# Side-chain swaps in a minibinder against an excisionase family protein

The target was an excisionase family DNA binding protein from Actinomycetes: MTAHRTTEQRHSPGDLLLTVAQAGEYLGTSERFIRRLITERRIGYVKVGKYVRLERTTLDAFVK

The starting design was a minibinder of 82 residues: MPVSKADRDFVEDVIGNGRKLLKEVKADPSPAVKDIAKDRISRRIALLKIEAKRLRRNKNFVRLAKKAIKIAEKLKKKVEAQ

Structure prediction before any mutation:
Amino acid sequence: MTAHRTTEQRHSPGDLLLTVAQAGEYLGTSERFIRRLITERRIGYVKVGKYVRLERTTLDAFVK
Amino acid sequence: MPVSKADRDFVEDVIGNGRKLLKEVKADPSPAVKDIAKDRISRRIALLKIEAKRLRRNKNFVRLAKKAIKIAEKLKKKVEAQ
């Protein structure tokens, strides 16, 4: 697993790792906005294989 | 400084989703549905504030974001009143 920020979290389907679409819904914004944040290096993410995932705690910290 | 399409779309999307949430609450005003809608609207307000701070030199965007925050606050009050 490769992360662009160091995280100690493991993926968890229940509440810890969200798809980009799920992160958009969680923050009340579009998937496009989340992808924009990733591209602009404004939010940390992890890769599970080839797939991008965002931790709920990272999303919570972004809005603080 | 003009507001980019991406930034304008972000603001419009946040407001539009807030109006959709109010509509959903009107159809089912249970406490659980209202609590979720209020939380989702509050998260949109937080995002608008974050973007207004980041783009603080763009006065057109700051004005747009402040207007959208006021609209979102009103939507949250309407949700609570259901």

The site on the target combined hydrophobic helical residues (Y26, L27, F33, F62 and V63) with a short loop from G28 to S30. Its charged residues included the basic R32, R36 and R42 and the acidic E25, E40 and D60. The binder met this surface with its first two helices.

Every statement about binding here rests on a computed assessment of a predicted structure, and nothing was measured. Each mutant was made from, and compared with, the current lead, meaning the best design up to that point.

## 1. D7->S

With D7->S, predicted affinity fell. In the binder's first helix, D7 had formed a salt bridge with target R36. Serine is shorter and uncharged, and the mutant could not be placed on the target with confidence. Loss of the charge pair was the likely cause, and the starting design remained the current lead.

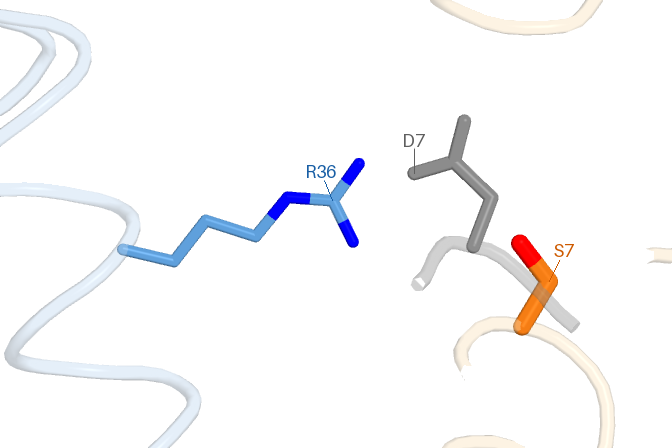
The D7->S swap beside target R36, with the old side chain in gray, the new one in orange and the target in blue. Dashes in these pictures mark polar contacts in a single prediction; some don't hold up in repeat predictions, and the text doesn't count them.

## 2. L47->D/I50->N/E51->G

The mutant L47->D/I50->N/E51->G was predicted to bind far more weakly and was discarded. On the binder's second helix, L47 had rested against target T29 and F62, and I50 against target F62 and V63. Binder E51 had touched target F33 and paired with target R42.

No reliable complex emerged. Polar groups are costly to bury against hydrophobic residues, and glycine both removes a side chain and destabilizes a helix, so any of these swaps could have contributed.

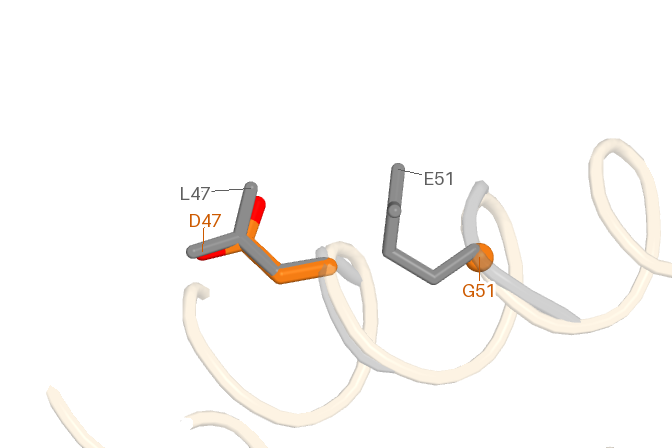
L47->D and E51->G, with the old binder laid onto the new pose and no target residue near enough to draw.

## 3. N17->S/E51->W/R54->W

Together, N17->S/E51->W/R54->W were predicted to be very harmful, and none was kept. N17, in the binder's first helix, had only grazed target G28. In its second helix, E51 had formed a salt bridge with target R42, and R54 had lain against that same arginine despite their like charges.

The model found no convincing arrangement for this mutant. The bulky tryptophans may have crowded the site while removing a useful negative charge.

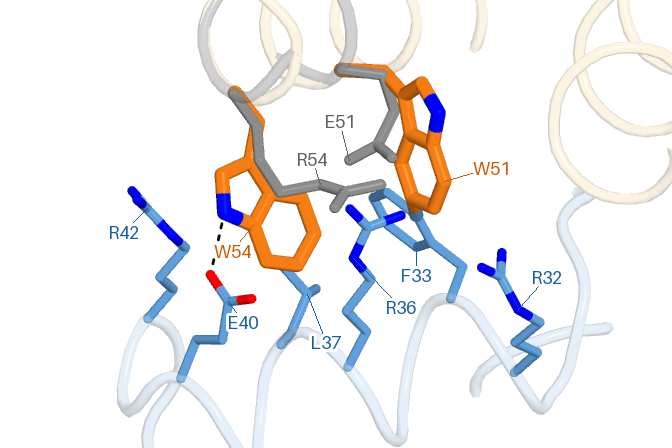
R54->W and E51->W near target R32, F33, R36, L37, E40 and R42, with the old binder laid onto the new pose.

## 4. F10->V

The single swap F10->V underperformed in silico, so phenylalanine stayed. From the binder's first helix, F10 had packed against target F33, whereas the placement of the valine mutant was uncertain. Valine was probably too short to reach the target's ring, and its branching near the backbone also suits a helix poorly.

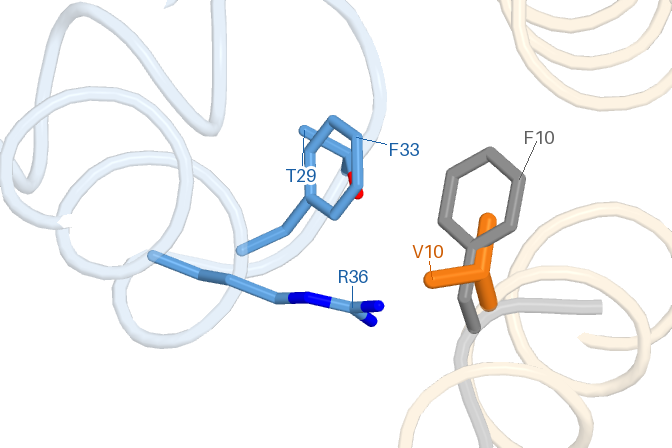
F10->V with target T29, F33 and R36.

## 5. P31->K/S42->K/R43->N

Predicted affinity was essentially unchanged by P31->K/S42->K/R43->N, and the swaps were not carried forward. All lay in the binder's second helix, where positions 31 and 42 had no persistent contact with the target before or after.

Binder R43 had packed against and hydrogen-bonded to target Y26, and had formed a salt bridge with target D60. The asparagine leaned on target L27 instead. The even outcome suggested that the arginine's polar contacts were replaceable.

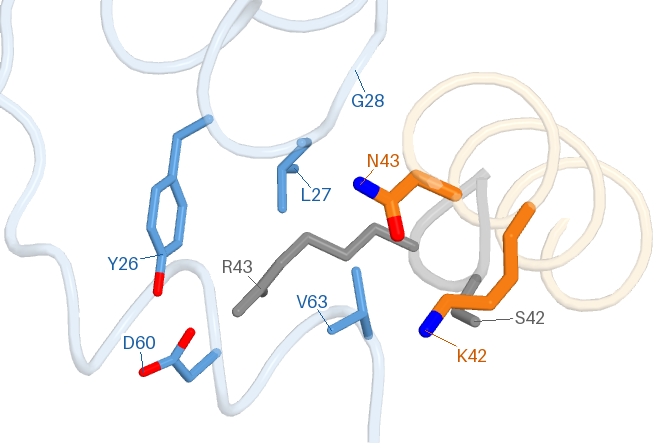
R43->N and S42->K with target Y26, L27, G28, D60 and V63.

## 6. R43->M/R54->Y/E73->K

Predicted affinity rose sharply with R43->M/R54->Y/E73->K, and this mutant became the current lead. Binder M43 gave up the arginine's polar contacts and settled against target Y26, L27 and V63, a patch well suited to a flexible nonpolar chain.

Binder R54 had held a positive charge near target R36 and R42. Tyrosine removed that repulsion and packed against target E40 and R42, while binder E51 gained a salt bridge to target R36. Position 73, in the binder's third helix, made no lasting target contact in either form. The swaps at 43 and 54 were thus the likelier contributors, although neither was tested alone.

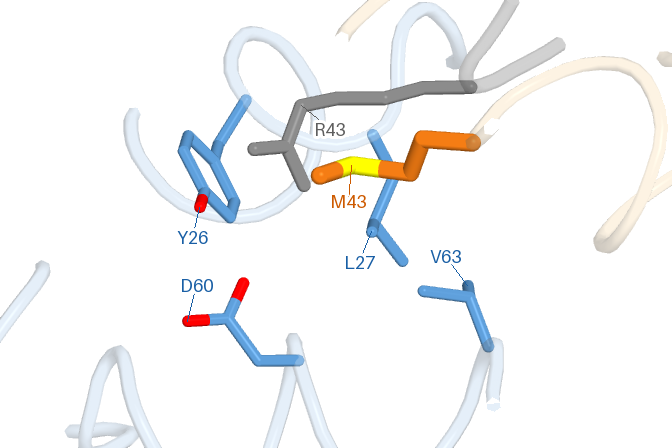
R43->M with target Y26, L27, D60 and V63.

## 7. F10->L/M43->V/Y54->E

The combination F10->L/M43->V/Y54->E badly underperformed the current lead in silico and was dropped. Each swap shortened a binder side chain that had packed on the target: F10 on F33, M43 on Y26, L27 and V63, and Y54 on E40 and R42.

Without a dependable model of the complex, lost packing was only a plausible explanation. Glutamate might have complemented the target's arginines, but it did not rescue this combination.

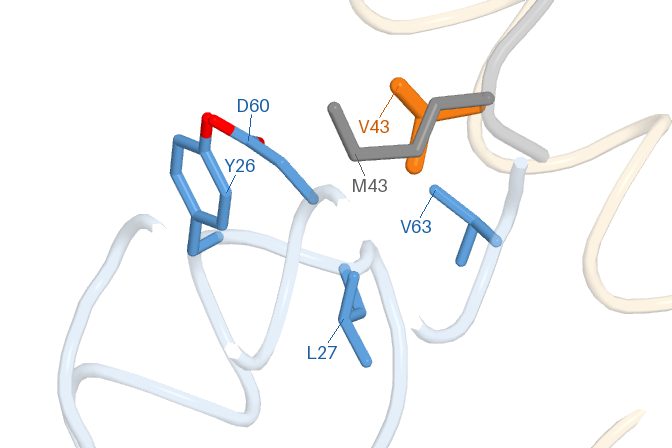
M43->V with target Y26, L27, D60 and V63.

## 8. D9->L/R40->P/Y54->R

With D9->L/R40->P/Y54->R, predicted affinity fell steeply, leaving the current lead in place. D9, in the binder's first helix, had formed a salt bridge with target R32, and binder R40 had brushed target Y26.

The mutant had no well-defined bound position. Leucine could not keep the salt bridge, proline probably disturbed the second helix, and arginine returned a positive charge to position 54. These effects could not be separated here.

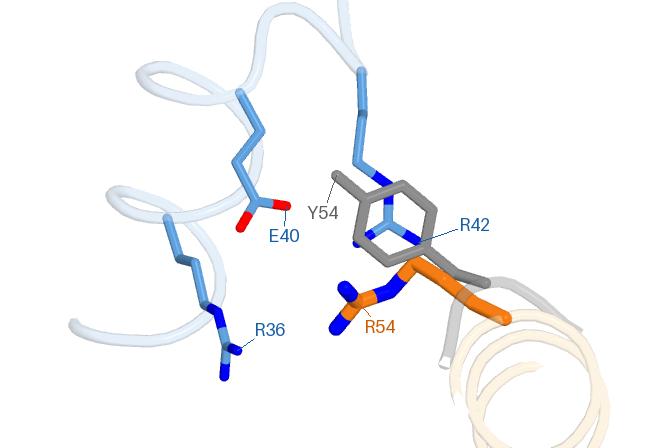
Y54->R with target R36, E40 and R42.

## 9. D13->I/A46->L/L47->S

Much weaker binding was predicted for D13->I/A46->L/L47->S, which was set aside. Binder D13 had made only glancing contact with target G28 and S30. In the second helix, A46 had sat against target V63, and L47 against target L27, F62 and V63.

The new contacts could not be assigned reliably. Serine at 47 may have left the hydrophobic patch uncovered, and leucine at 46 may have been too large for the space alanine occupied.

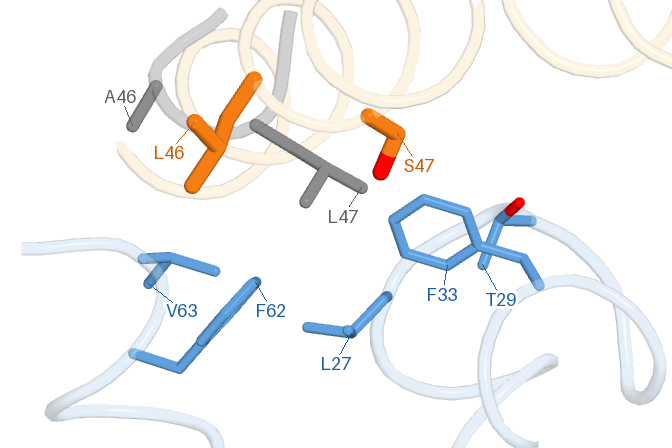
L47->S and A46->L with target L27, T29, F33, F62 and V63.

## 10. I50->M

On its own, I50->M was predicted to be very harmful, and isoleucine was retained. Binder I50 had contacted both F62 and V63 of the target, but methionine reached only F62. Further along the helix, binder E51 lost its salt bridge to target R36, and binder Y54 lost contact with target E40.

Both side chains are hydrophobic and similar in size, so shape seemed to matter. The branched isoleucine may have seated this part of the helix in a way that methionine could not.

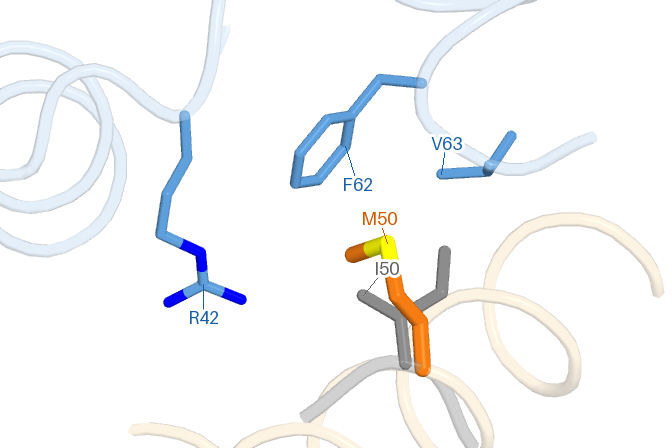
I50->M with target R42, F62 and V63.

## 11. A6->E/V14->L/Y54->R

The set A6->E/V14->L/Y54->R was predicted to be harmless but no real improvement, and it was not adopted. In the binder's first helix, A6 had scarcely reached target R36, whereas glutamate packed against it and formed a salt bridge. Binder V14 had skimmed target G28, whereas leucine rested on G28 and T29.

Meanwhile, arginine at 54 again sat near the like charges of target R36 and R42. Binder M43 lost contact with target L27, and binder I50 with target V63. Gains on one helix appeared to offset losses on the other.

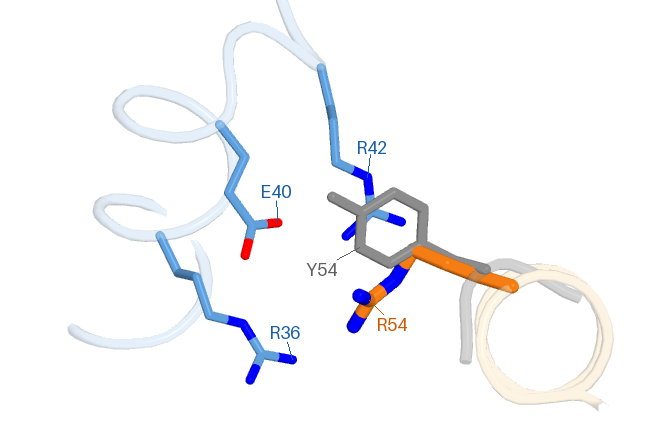
Y54->R beside target R36, E40 and R42.

## 12. N17->Y/R40->S/I50->W

A large fall in predicted affinity followed N17->Y/R40->S/I50->W, so the current lead stood. Binder N17 had hydrogen-bonded to the backbone of target G28, and binder R40 had lightly touched target Y26.

The prediction gave no trustworthy placement. Tryptophan may have been too large for isoleucine's place against target F62 and V63, in keeping with the sensitivity seen in mutant 10, but the other swaps could also have contributed.

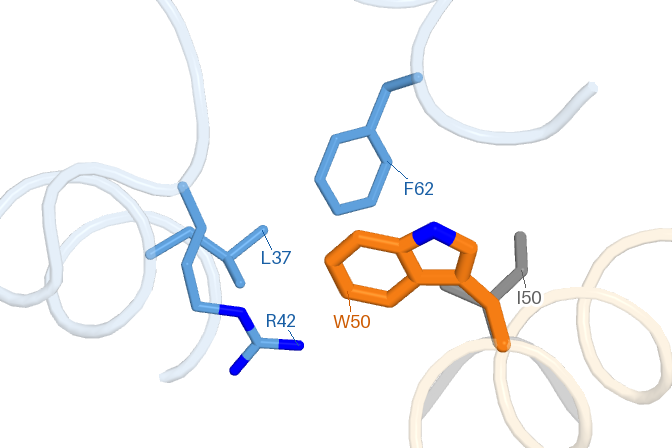
I50->W near target L37, R42 and F62, with the old binder laid onto the new pose.

## 13. D13->V/L47->M/Y54->V

The mutant D13->V/L47->M/Y54->V was predicted to bind more weakly and was not kept. Valine at 13 packed against target T29, replacing aspartate's faint contacts with that loop. Methionine at 47 kept leucine's partners and added target F33, and binder R44 gained a hydrogen bond to the backbone of target Y26. Valine at 54 still touched target R42 but no longer E40.

With so much gained, the contacts did not readily explain the decline.

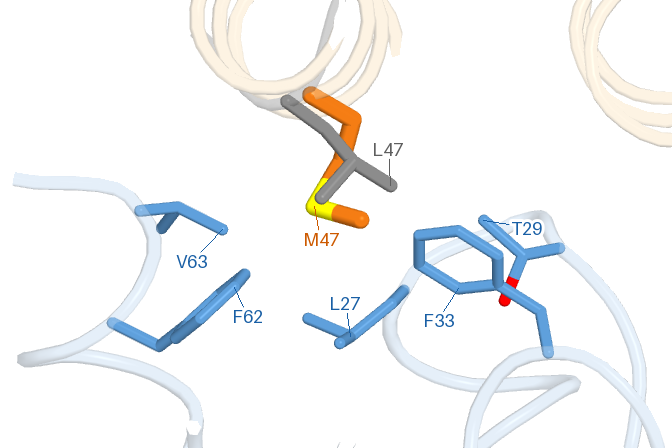
L47->M with target L27, T29, F33, F62 and V63.

## 14. F10->M

The swap F10->M was predicted to be helpful and gave the new current lead. Methionine preserved the contact with target F33 and also reached target T29. Binder R44 gained packing against target L27 and a hydrogen bond to the backbone of target E25. In exchange, binder L47 lost target L27, and binder E51 lost its salt bridge to target R36.

Taken with the valine result, this suggested that position 10 needed hydrophobic reach more than an aromatic ring.

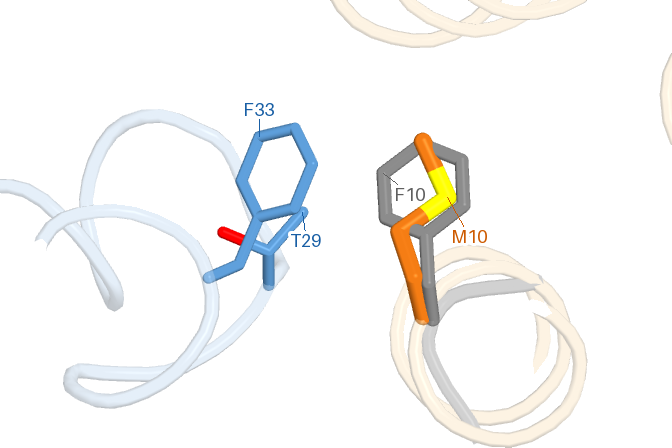
F10->M with target T29 and F33.

## 15. A46->F/E51->Q/Y54->Q

In silico, A46->F/E51->Q/Y54->Q underperformed by a wide margin and was rejected. Binder A46 had fitted against target V63, E51 against target F33 and R42, and Y54 against target E40 and R42.

No credible bound structure was obtained. Phenylalanine may have crowded target V63, while the glutamines removed the charge at 51 and the ring at 54. As in mutant 9, enlarging position 46 came with other swaps, so its own effect stayed uncertain.

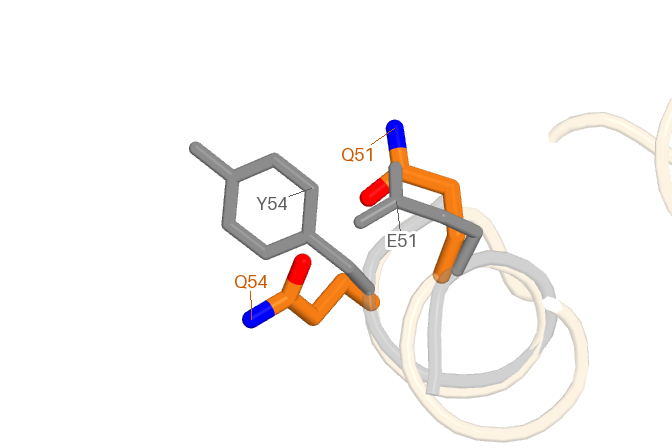
E51->Q and Y54->Q, with the old binder laid onto the new pose and no target residue near enough to draw.

## 16. A6->Q/M10->F/R44->Q

With A6->Q/M10->F/R44->Q, the binder was predicted to bind more tightly, and the swaps were kept. Glutamine at 6 packed against target R36, as alanine had in the preceding lead. The restored F10 touched target F33 but not T29. Binder R44 had hydrogen-bonded to the target backbone at E25, Y26 and L27, whereas glutamine packed against target G28 and bonded to its backbone.

Along the first helix, D9 gained packing against target R32, D13 a salt bridge with it, and N17 a hydrogen bond to the backbone of target T29. Binder D13, M43 and Y54 lost packing against target T29, V63 and E40, respectively. Because this design differed from mutant 6 only at positions 6 and 44, one or both glutamines presumably helped, perhaps by letting the first helix settle closer.

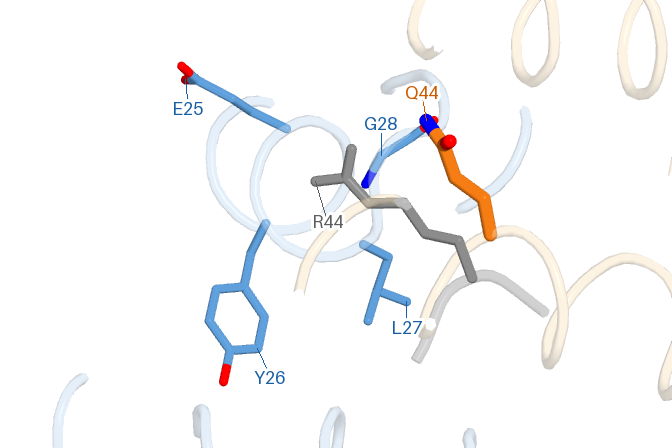
R44->Q with target E25, Y26, L27 and G28.

## The final design and what the target favors

Mutant 16 was the best design overall, predicted to bind far more tightly than the start and confidently modelled on the target. It carried A6->Q/R43->M/R44->Q/R54->Y/E73->K.

Its sequence was: MPVSKQDRDFVEDVIGNGRKLLKEVKADPSPAVKDIAKDRISMQIALLKIEAKYLRRNKNFVRLAKKAIKIAKKLKKKVEAQ

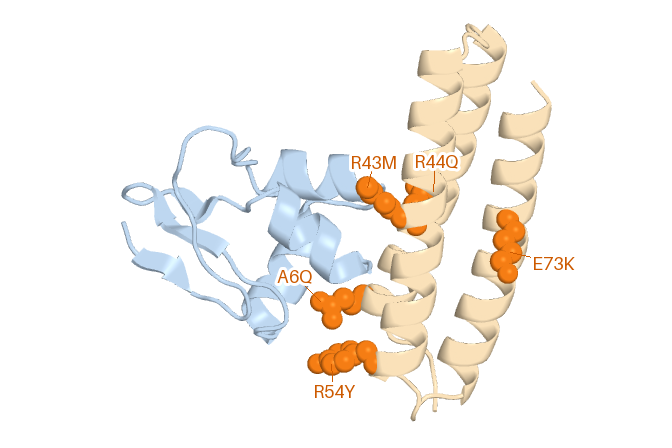
The whole final complex, with the target in pale blue, the binder in pale orange and side chains that differ from the start as orange spheres.

The predictions favored a hydrophobic face on the binder's second helix, with M43, A46, L47 and I50 covering target Y26, L27, F62 and V63. The evidence was most direct for isoleucine at 50. Beside this face, the better designs paired binder E51 with target R42 and carried a neutral aromatic residue at 54.

On the first helix, the predictions favored a long or aromatic nonpolar residue at 10 against target F33, and an acid at 7 for target R36. In the best design, binder D9 and D13 also paired with target R32, while the amides of binder N17 and Q44 bonded to the target's loop backbone.

Single swaps argued against serine at 7, valine at 10 and methionine at 50. With less certainty, since the swaps came in groups, the predictions also disfavored polar residues at 47 or 50, bulky ones at 46 or 50, proline at 40 and loss of the negative charge at 51.